Interviewer: The target is a cupin type-2 domain-containing protein from unclassified Candidatus Rokubacteria, possibly just one domain: MKGVDIKVMSTIELAPDMPGHQLRIRTITFEPGGKVGVHSHKDRPAFAYIREGMLTELRDGGYVKQYKPGDVLTESRDVTHSAENRGKSKLVIVGVDVIKKP

The starting minibinder has 73 residues: EEEEEEEEEEEEVDSLSLEELRELLKALYNMKKKIEKLLKEGGPDSPSFRRLFKAFKKAIKKFEAELEEREAQ

In silico complex, binder last:
Amino acid sequence: MKGVDIKVMSTIELAPDMPGHQLRIRTITFEPGGKVGVHSHKDRPAFAYIREGMLTELRDGGYVKQYKPGDVLTESRDVTHSAENRGKSKLVIVGVDVIKKP
Amino acid sequence: EEEEEEEEEEEEVDSLSLEELRELLKALYNMKKKIEKLLKEGGPDSPSFRRLFKAFKKAIKKFEAELEEREAQ
């Protein structure tokens, strides 16, 4: 990742309902030009909420979509994408995902 | 893969200030509202998303309880 800051605001144990898993809540800040490379949500379901700025999402086949403050992305197991801040101001996202414990 | 390398650069905060907790809860409420609308409109509906949303709602309840406790002091 370039030009991206991630702060883990909380991790919550999901035992006994989902043993070995945690809910992770993050604040993700993209400086102008900041980018996260291509990644998959196959084993990491997630929600993303745009708090500030504009997010550009890219997928295969020339897919490009922009999201504005108040928008939510649902990142299901069939999502493989990259994301970037093409704007002139910072982009702030609240991300919520389920991860396996380290 | 890039995701694994990028996740190693994450930093976990020790605790949230009262202001940070309030701001986080506002964002989580907005997320909950939007996700509920998506689910009503035939959005993603899979076992993994249902588990994520259930855990998410429990997290909101936990933060609400923490906020109430801190404001009572």

Where do they meet?

Designer: Two binder helices cover target strands bearing Met9, Ile25, Phe47, Tyr49 and Val96, and reach a loop carrying Asp17. All structures and binding outcomes here are predictions, with no affinity measurements behind them. Changed residues are always the binder's, and the partners I name are the target's.

Interviewer: Take Phe49Leu with Ala55His. Phe49 packs against Phe47, Thr74, Glu75 and Ser76; Ala55 against Leu14 and Leu23.

Designer: The modelled interaction gets much stronger, making this the incumbent. The binder shifts, Leu49 only grazes Phe47, and His55 keeps Leu14 while hydrogen-bonding to Asp17. That bond may help, but neither change is isolated.

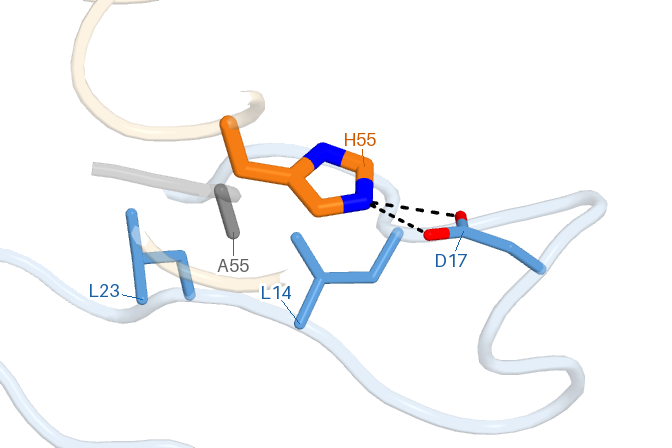
Ala55His near target Leu14, Asp17 and Leu23, with the old side chain gray, the new orange and the target blue. Only one of the repeated predictions is pictured each time, with dashes for its possible hydrogen bonds; a bond that most other predictions lack is treated as absent in the text.

Interviewer: What about Glu5Asp, Leu16Ile, Ala27Arg and Ile35Pro? The originals touch, respectively, Ile6, Met9, Tyr49 plus Val94, and Phe47.

Designer: They come out far behind in the prediction, with no reliable pose. Proline may disrupt the first helix, and arginine may crowd the interface.

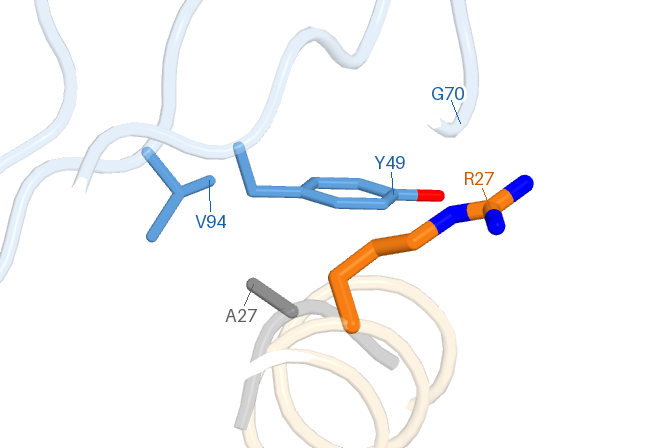
Ala27Arg, overlaid on the earlier pose, near target Tyr49 and Val94.

Interviewer: Glu3Lys, Glu10Lys, Leu28His and Asn30Thr? Glu3 brushes Met1, Glu10 salt-bridges Arg24, Leu28 meets Ile25, and Asn30 meets Tyr49.

Designer: These are predicted to destabilize the complex severely, leaving its arrangement uncertain. Lysine could repel Arg24, and histidine is a polar partner for Ile25.

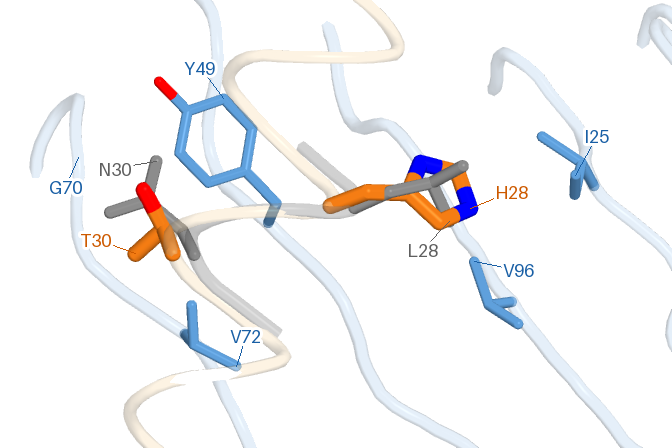
Asn30Thr and Leu28His near target Ile25 and Tyr49.

Interviewer: Lys62Leu and Phe63Tyr? Lys62 grazes Ser10, while Phe63 rests on Ser10, Ile12 and Ile25.

Designer: The modelled interaction gets much weaker. Leu62 has no lasting partner. Tyr63 hydrogen-bonds to Ser10, but the binder moves and loses its Arg24 bridge, perhaps outweighing that gain.

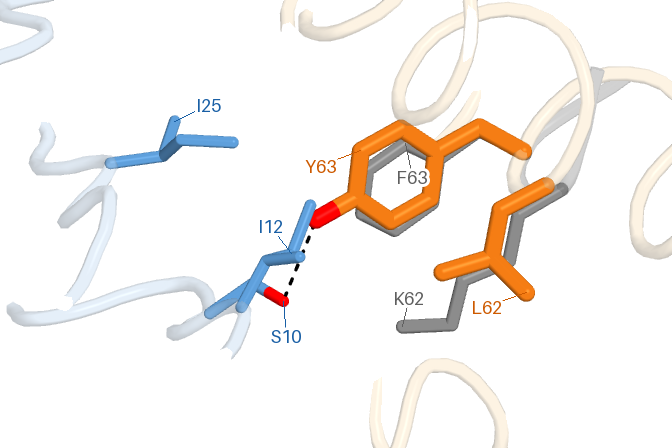
Phe63Tyr and Lys62Leu near target Ser10, Ile12 and Ile25.

Interviewer: Consider Glu6Ile, Glu12Asp, Glu20Arg and Glu23Asp. Glu6 touches Met1; Glu12 meets Val8 and Ser10 and hydrogen-bonds to Thr11; Glu20 bridges Lys7 and touches Met9; Glu23 meets Arg51.

Designer: This mutant comes out behind in the prediction. Asp23 gains a bridge to Arg51, but Asp12 loses the Thr11 bonds and Arg20 puts positive charge beside Lys7, both plausible costs.

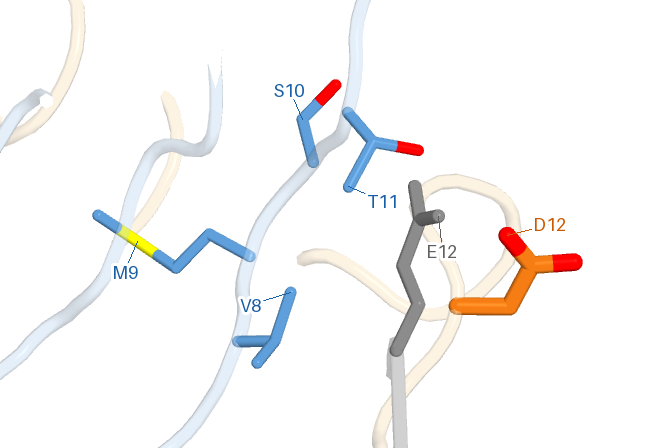
Glu12Asp near target Val8, Met9, Ser10 and Thr11.

Interviewer: Glu10Tyr and Ala27Phe, where Glu10 pairs with Arg24 and Ala27 sits against Tyr49 and Val94?

Designer: The pair is predicted to destabilize the complex greatly, and no dependable pose emerges. Tyrosine cannot form the salt bridge, and phenylalanine may be too bulky.

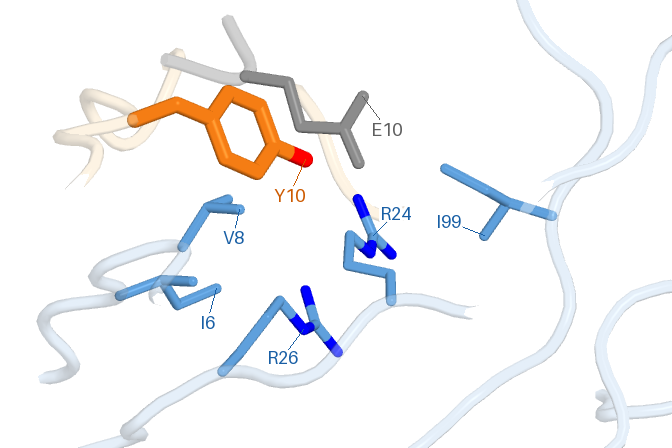
Glu10Tyr near target Val8, Arg24 and Arg26.

Interviewer: Leu28Gln and His55Asn? Leu28 contacts Ile25; His55 contacts Leu14 and bonds to Asp17.

Designer: They fall far behind in the prediction, with the binder's placement unresolved. Glutamine probably suits Ile25 poorly, and the shorter asparagine may not reach both of histidine's partners.

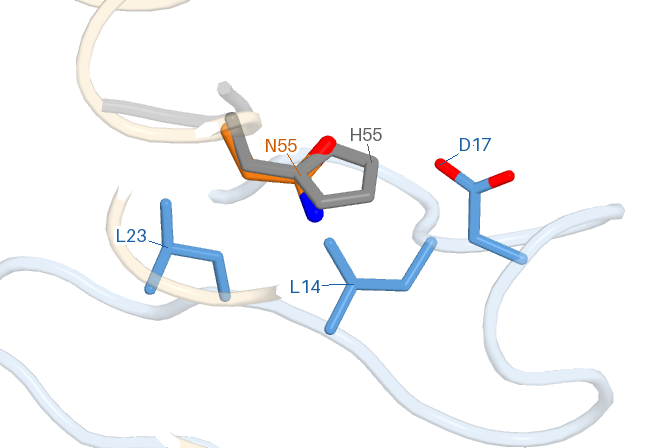
His55Asn near target Leu14, Asp17 and Leu23.

Interviewer: Glu20Pro, Glu23Asp, Ala27Phe and Leu52Arg? The originals meet Lys7 and Met9, Arg51, Tyr49 and Val94, and Phe47, respectively.

Designer: The modelled interaction gets far weaker, without a trustworthy pose. Possible causes include the lost acid beside Lys7, crowding at 27, and a charge on a hydrophobic patch at 52.

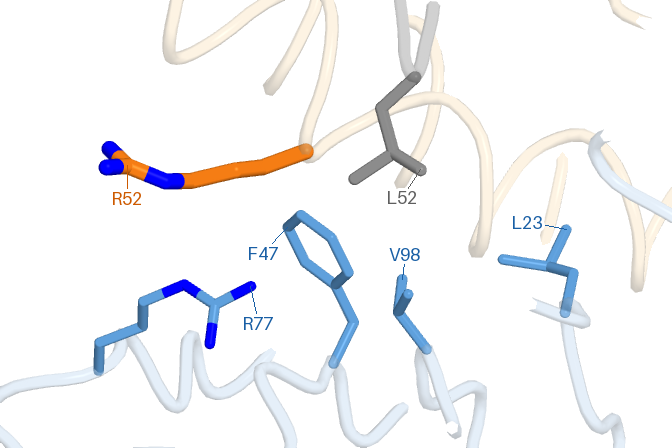
Leu52Arg, overlaid on the earlier pose, near target Phe47, Arg77 and Val98.

Interviewer: Glu5Ala, Glu23Arg, Met31Leu and Lys62Arg? Glu5 touches Ile6, Glu23 touches Arg51, and Lys62 skims Ser10. Met31 spans Phe47, Ala48, Tyr49, Val72, Gly95 and Val96.

Designer: In the prediction, this lands far behind. Leu31 keeps only Phe47, Tyr49 and Val72, and the shifted binder loses its Arg24 bridge. Arg23 still touches target Arg51, so repulsion may contribute.

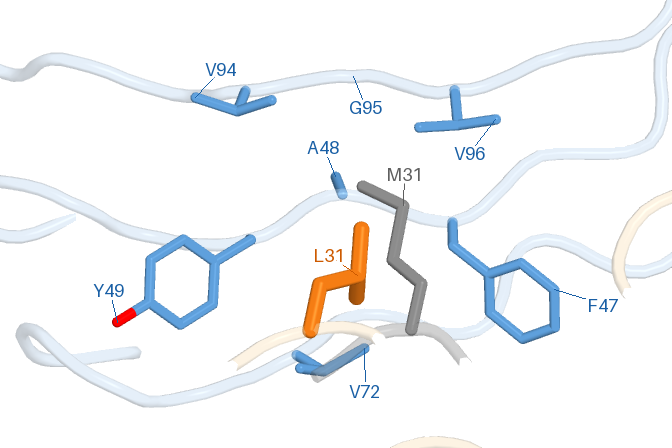
Met31Leu near target Phe47, Tyr49, Val72 and Val96.

Interviewer: Glu23Ala and Arg51Tyr? Glu23 lies against target Arg51, and the binder's own Arg51 against Asp17 and Met18.

Designer: Together they are predicted to destabilize the complex substantially. Ala23 stays in contact, while Tyr51 keeps only Asp17. Each change removes a charge facing its opposite, which may matter; the Arg24 bridge also disappears.

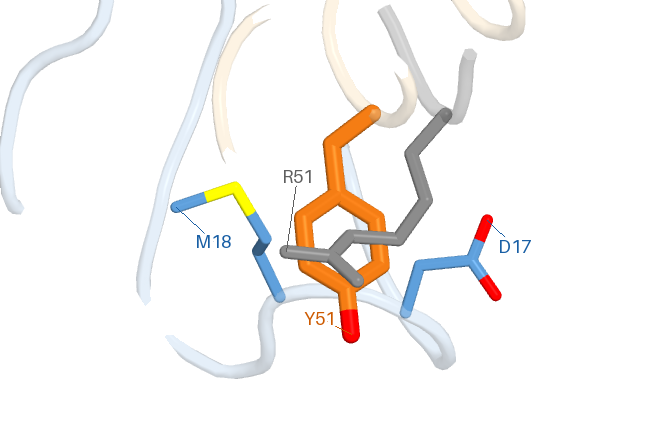
Arg51Tyr near target Asp17 and Met18.

Interviewer: Glu5Asn, Glu10Gln, Glu20Phe and Leu52Phe? Glu5 meets Ile6, Glu10 bridges Arg24, Glu20 bridges Lys7 beside Met9, and Leu52 meets Phe47.

Designer: The modelled interaction gets much weaker. In a shifted pose, Phe52 adds Leu23 and Val98, but both salt bridges vanish. Extra packing apparently fails to compensate.

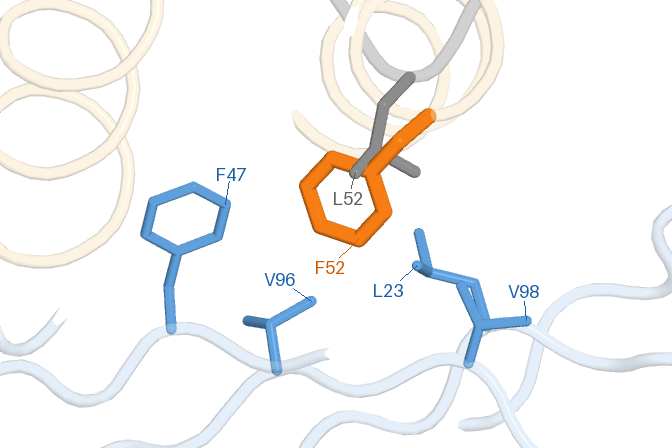
Leu52Phe near target Leu23, Phe47 and Val98.

Interviewer: Glu4Gln and Lys62Thr, whose originals just brush Met1 and Ser10?

Designer: The prediction comes out about level, so the incumbent stays. Neither replacement holds a steady contact, suggesting that those glancing touches contribute little.

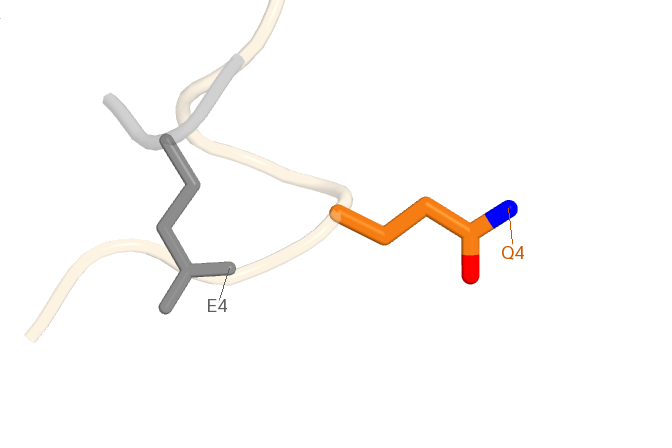
Glu4Gln, with the old binder overlaid on the new pose and no target residue close enough to draw.

Interviewer: Glu10Gln, Leu24Met, Leu38Val and Arg51Pro? Glu10 bridges Arg24, Leu24 meets Ile25, Leu38 grazes Thr74, and Arg51 meets Asp17 and Met18.

Designer: This mutant comes out well behind in the prediction. The binder shifts and Met24 reaches Met9 and Val94, but Gln10 and Val38 disengage. Pro51 hardly reaches Asp17 and may distort the second helix.

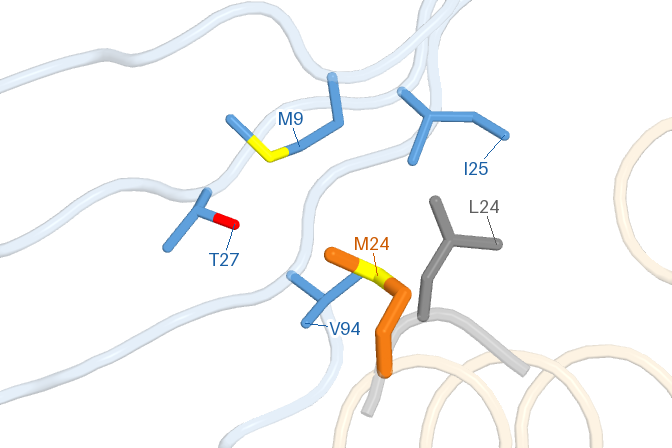
Leu24Met near target Met9, Ile25 and Val94.

Interviewer: Glu3Phe, Leu16Ile, Glu20Ala and Glu23Asp? Glu3 skims Met1, Leu16 and Glu20 touch Met9, Glu20 also bridges Lys7, and Glu23 meets Arg51.

Designer: A large destabilization of the complex is predicted. Ile16 keeps Met9 and Asp23 bridges Arg51, but the Lys7 bridge and binder Glu12's bonds to Thr11 are gone, possibly explaining the decline.

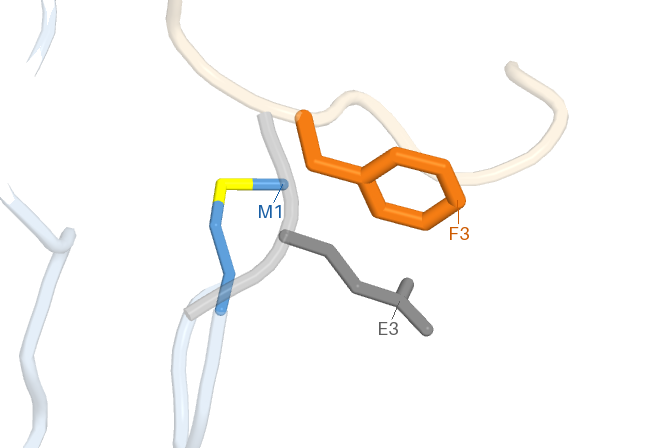
Glu3Phe near target Met1.

Interviewer: Glu3Ala and Lys26Glu, where the originals lightly touch Met1 and Tyr49?

Designer: The modelled interaction is essentially unchanged, and the incumbent remains. Glu26 hydrogen-bonds to Tyr49, and binder Glu23 bridges Arg51. The contacts don't explain why these gains bring no advantage.

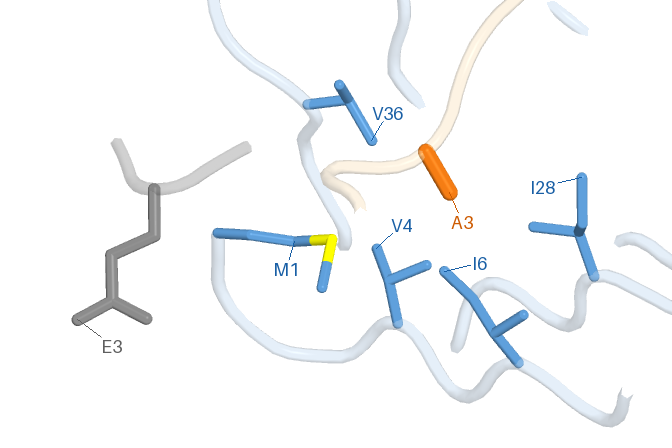
Glu3Ala, with the old binder overlaid on the new pose, near target Met1, Ile6 and Val36.

Interviewer: Glu12Gln, Ala27Ser, Met31Leu and Pro44Leu? Glu12 meets Val8, Ser10 and Thr11; Ala27 meets Tyr49 and Val94; Met31 covers the patch around Phe47 and Val96; Pro44 has no steady partner.

Designer: This comes out ahead in the prediction and becomes the incumbent. The pose shifts: Ser27 keeps its packing and hydrogen-bonds to Arg51, while Leu44 reaches Thr74. Binder Glu23 bridges Arg51, and binder Asn30 bonds to Tyr49. These gains may offset the reduced contacts of Gln12 and Leu31. Met31Leu also appears in a losing mutant, so its own effect is unclear.

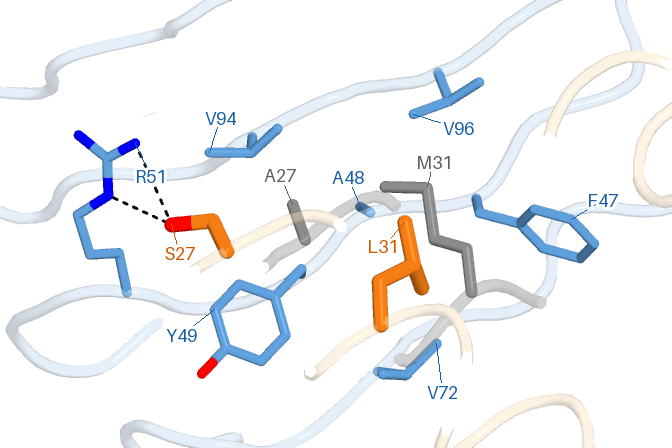
Met31Leu and Ala27Ser near target Phe47, Tyr49, Arg51 and Val94.

Interviewer: Gln12Trp, Glu23Ile, Leu52Trp and Phe53Trp? Gln12 brushes Met9 and Thr11, Glu23 bridges Arg51, Leu52 meets Ala46, Phe47, Asp97 and Val98, and Phe53 meets Phe47.

Designer: The modelled interaction gets far weaker, with no convincing pose. Neighboring tryptophans may overcrowd Phe47, and isoleucine cannot form the bridge.

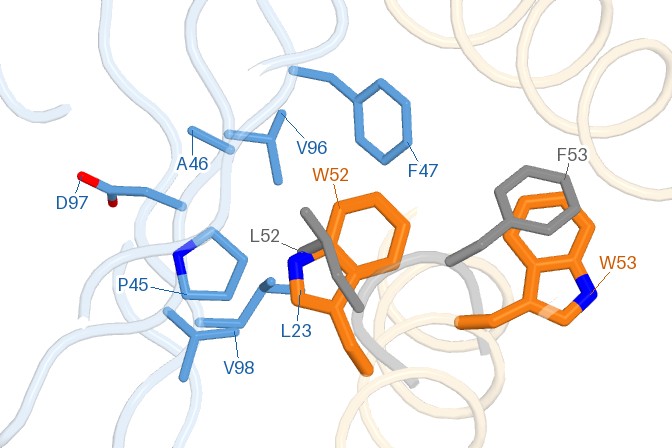
Leu52Trp and Phe53Trp near target Ala46, Phe47 and Val98.

Interviewer: Leu16Glu, Leu38Lys, Leu52Arg and Phe63Trp? Leu16 meets Met9, Leu38 skims Thr74, Leu52 occupies the patch by Phe47 and Val98, and Phe63 covers Ser10, Ile12 and Ile25.

Designer: They are predicted to destabilize the complex sharply, and the pose becomes unreliable. Charges replacing leucines probably suit these largely nonpolar contacts poorly.

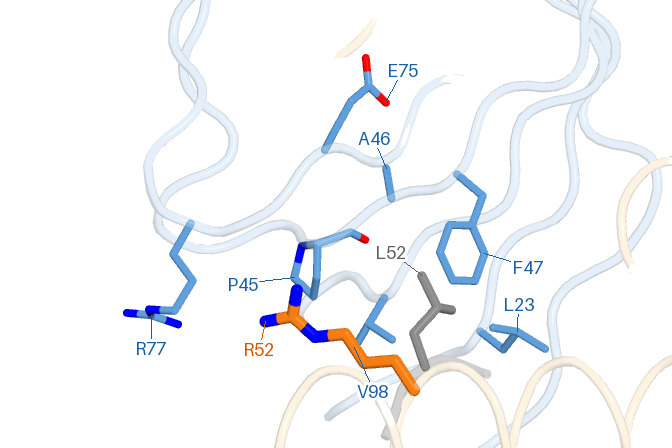
Leu52Arg, overlaid on the earlier pose, near target Phe47, Arg77 and Val98.

Interviewer: Which design is best overall?

Designer: The one carrying Phe49Leu, Ala55His, Glu12Gln, Ala27Ser, Met31Leu and Pro44Leu. It comes out far ahead of the start in the prediction, with a confidently modelled interface: EEEEEEEEEEEQVDSLSLEELRELLKSLYNLKKKIEKLLKEGGLDSPSLRRLFKHFKKAIKKFEAELEEREAQ

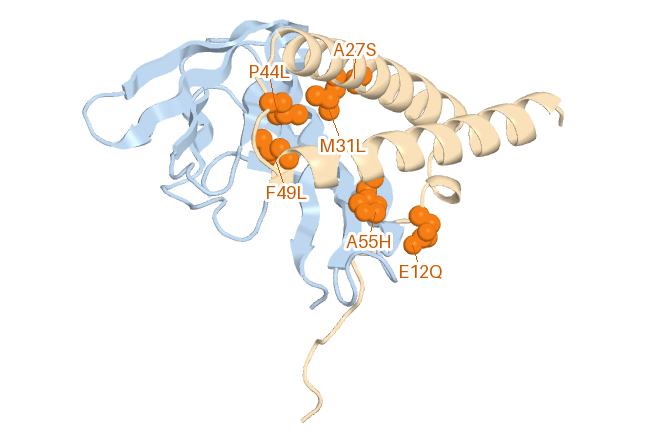
The whole final complex, with the target pale blue, the binder pale orange and side chains differing from the start as orange spheres.

Interviewer: What does this target want from a binder?

Designer: The predictions favor a hydrophobic center with complementary polar edges. Binder Leu31, Ile35, Leu49, Leu52 and Phe53 surround target Phe47, and binder Phe56 covers Val96. Binder Leu16, Leu24, Leu28 and Phe63 cover the strands bearing Met9 and Ile25.

At the edges, they favor acids at binder positions 20 and 23, facing target Lys7 and Arg51, and a small residue at 27, such as serine. Binder Asn30 bonds to Tyr49, while binder Arg51, Lys54 and His55 engage Asp17. Every mutant replacing binder Glu10 falls behind, although its Arg24 bridge is not among the final design's main contacts.

The predictions disfavor prolines in the helices, bulk at 27, charged or polar replacements for the packing leucines, and like charges face to face. Since the changes come in groups, these are patterns rather than isolated effects.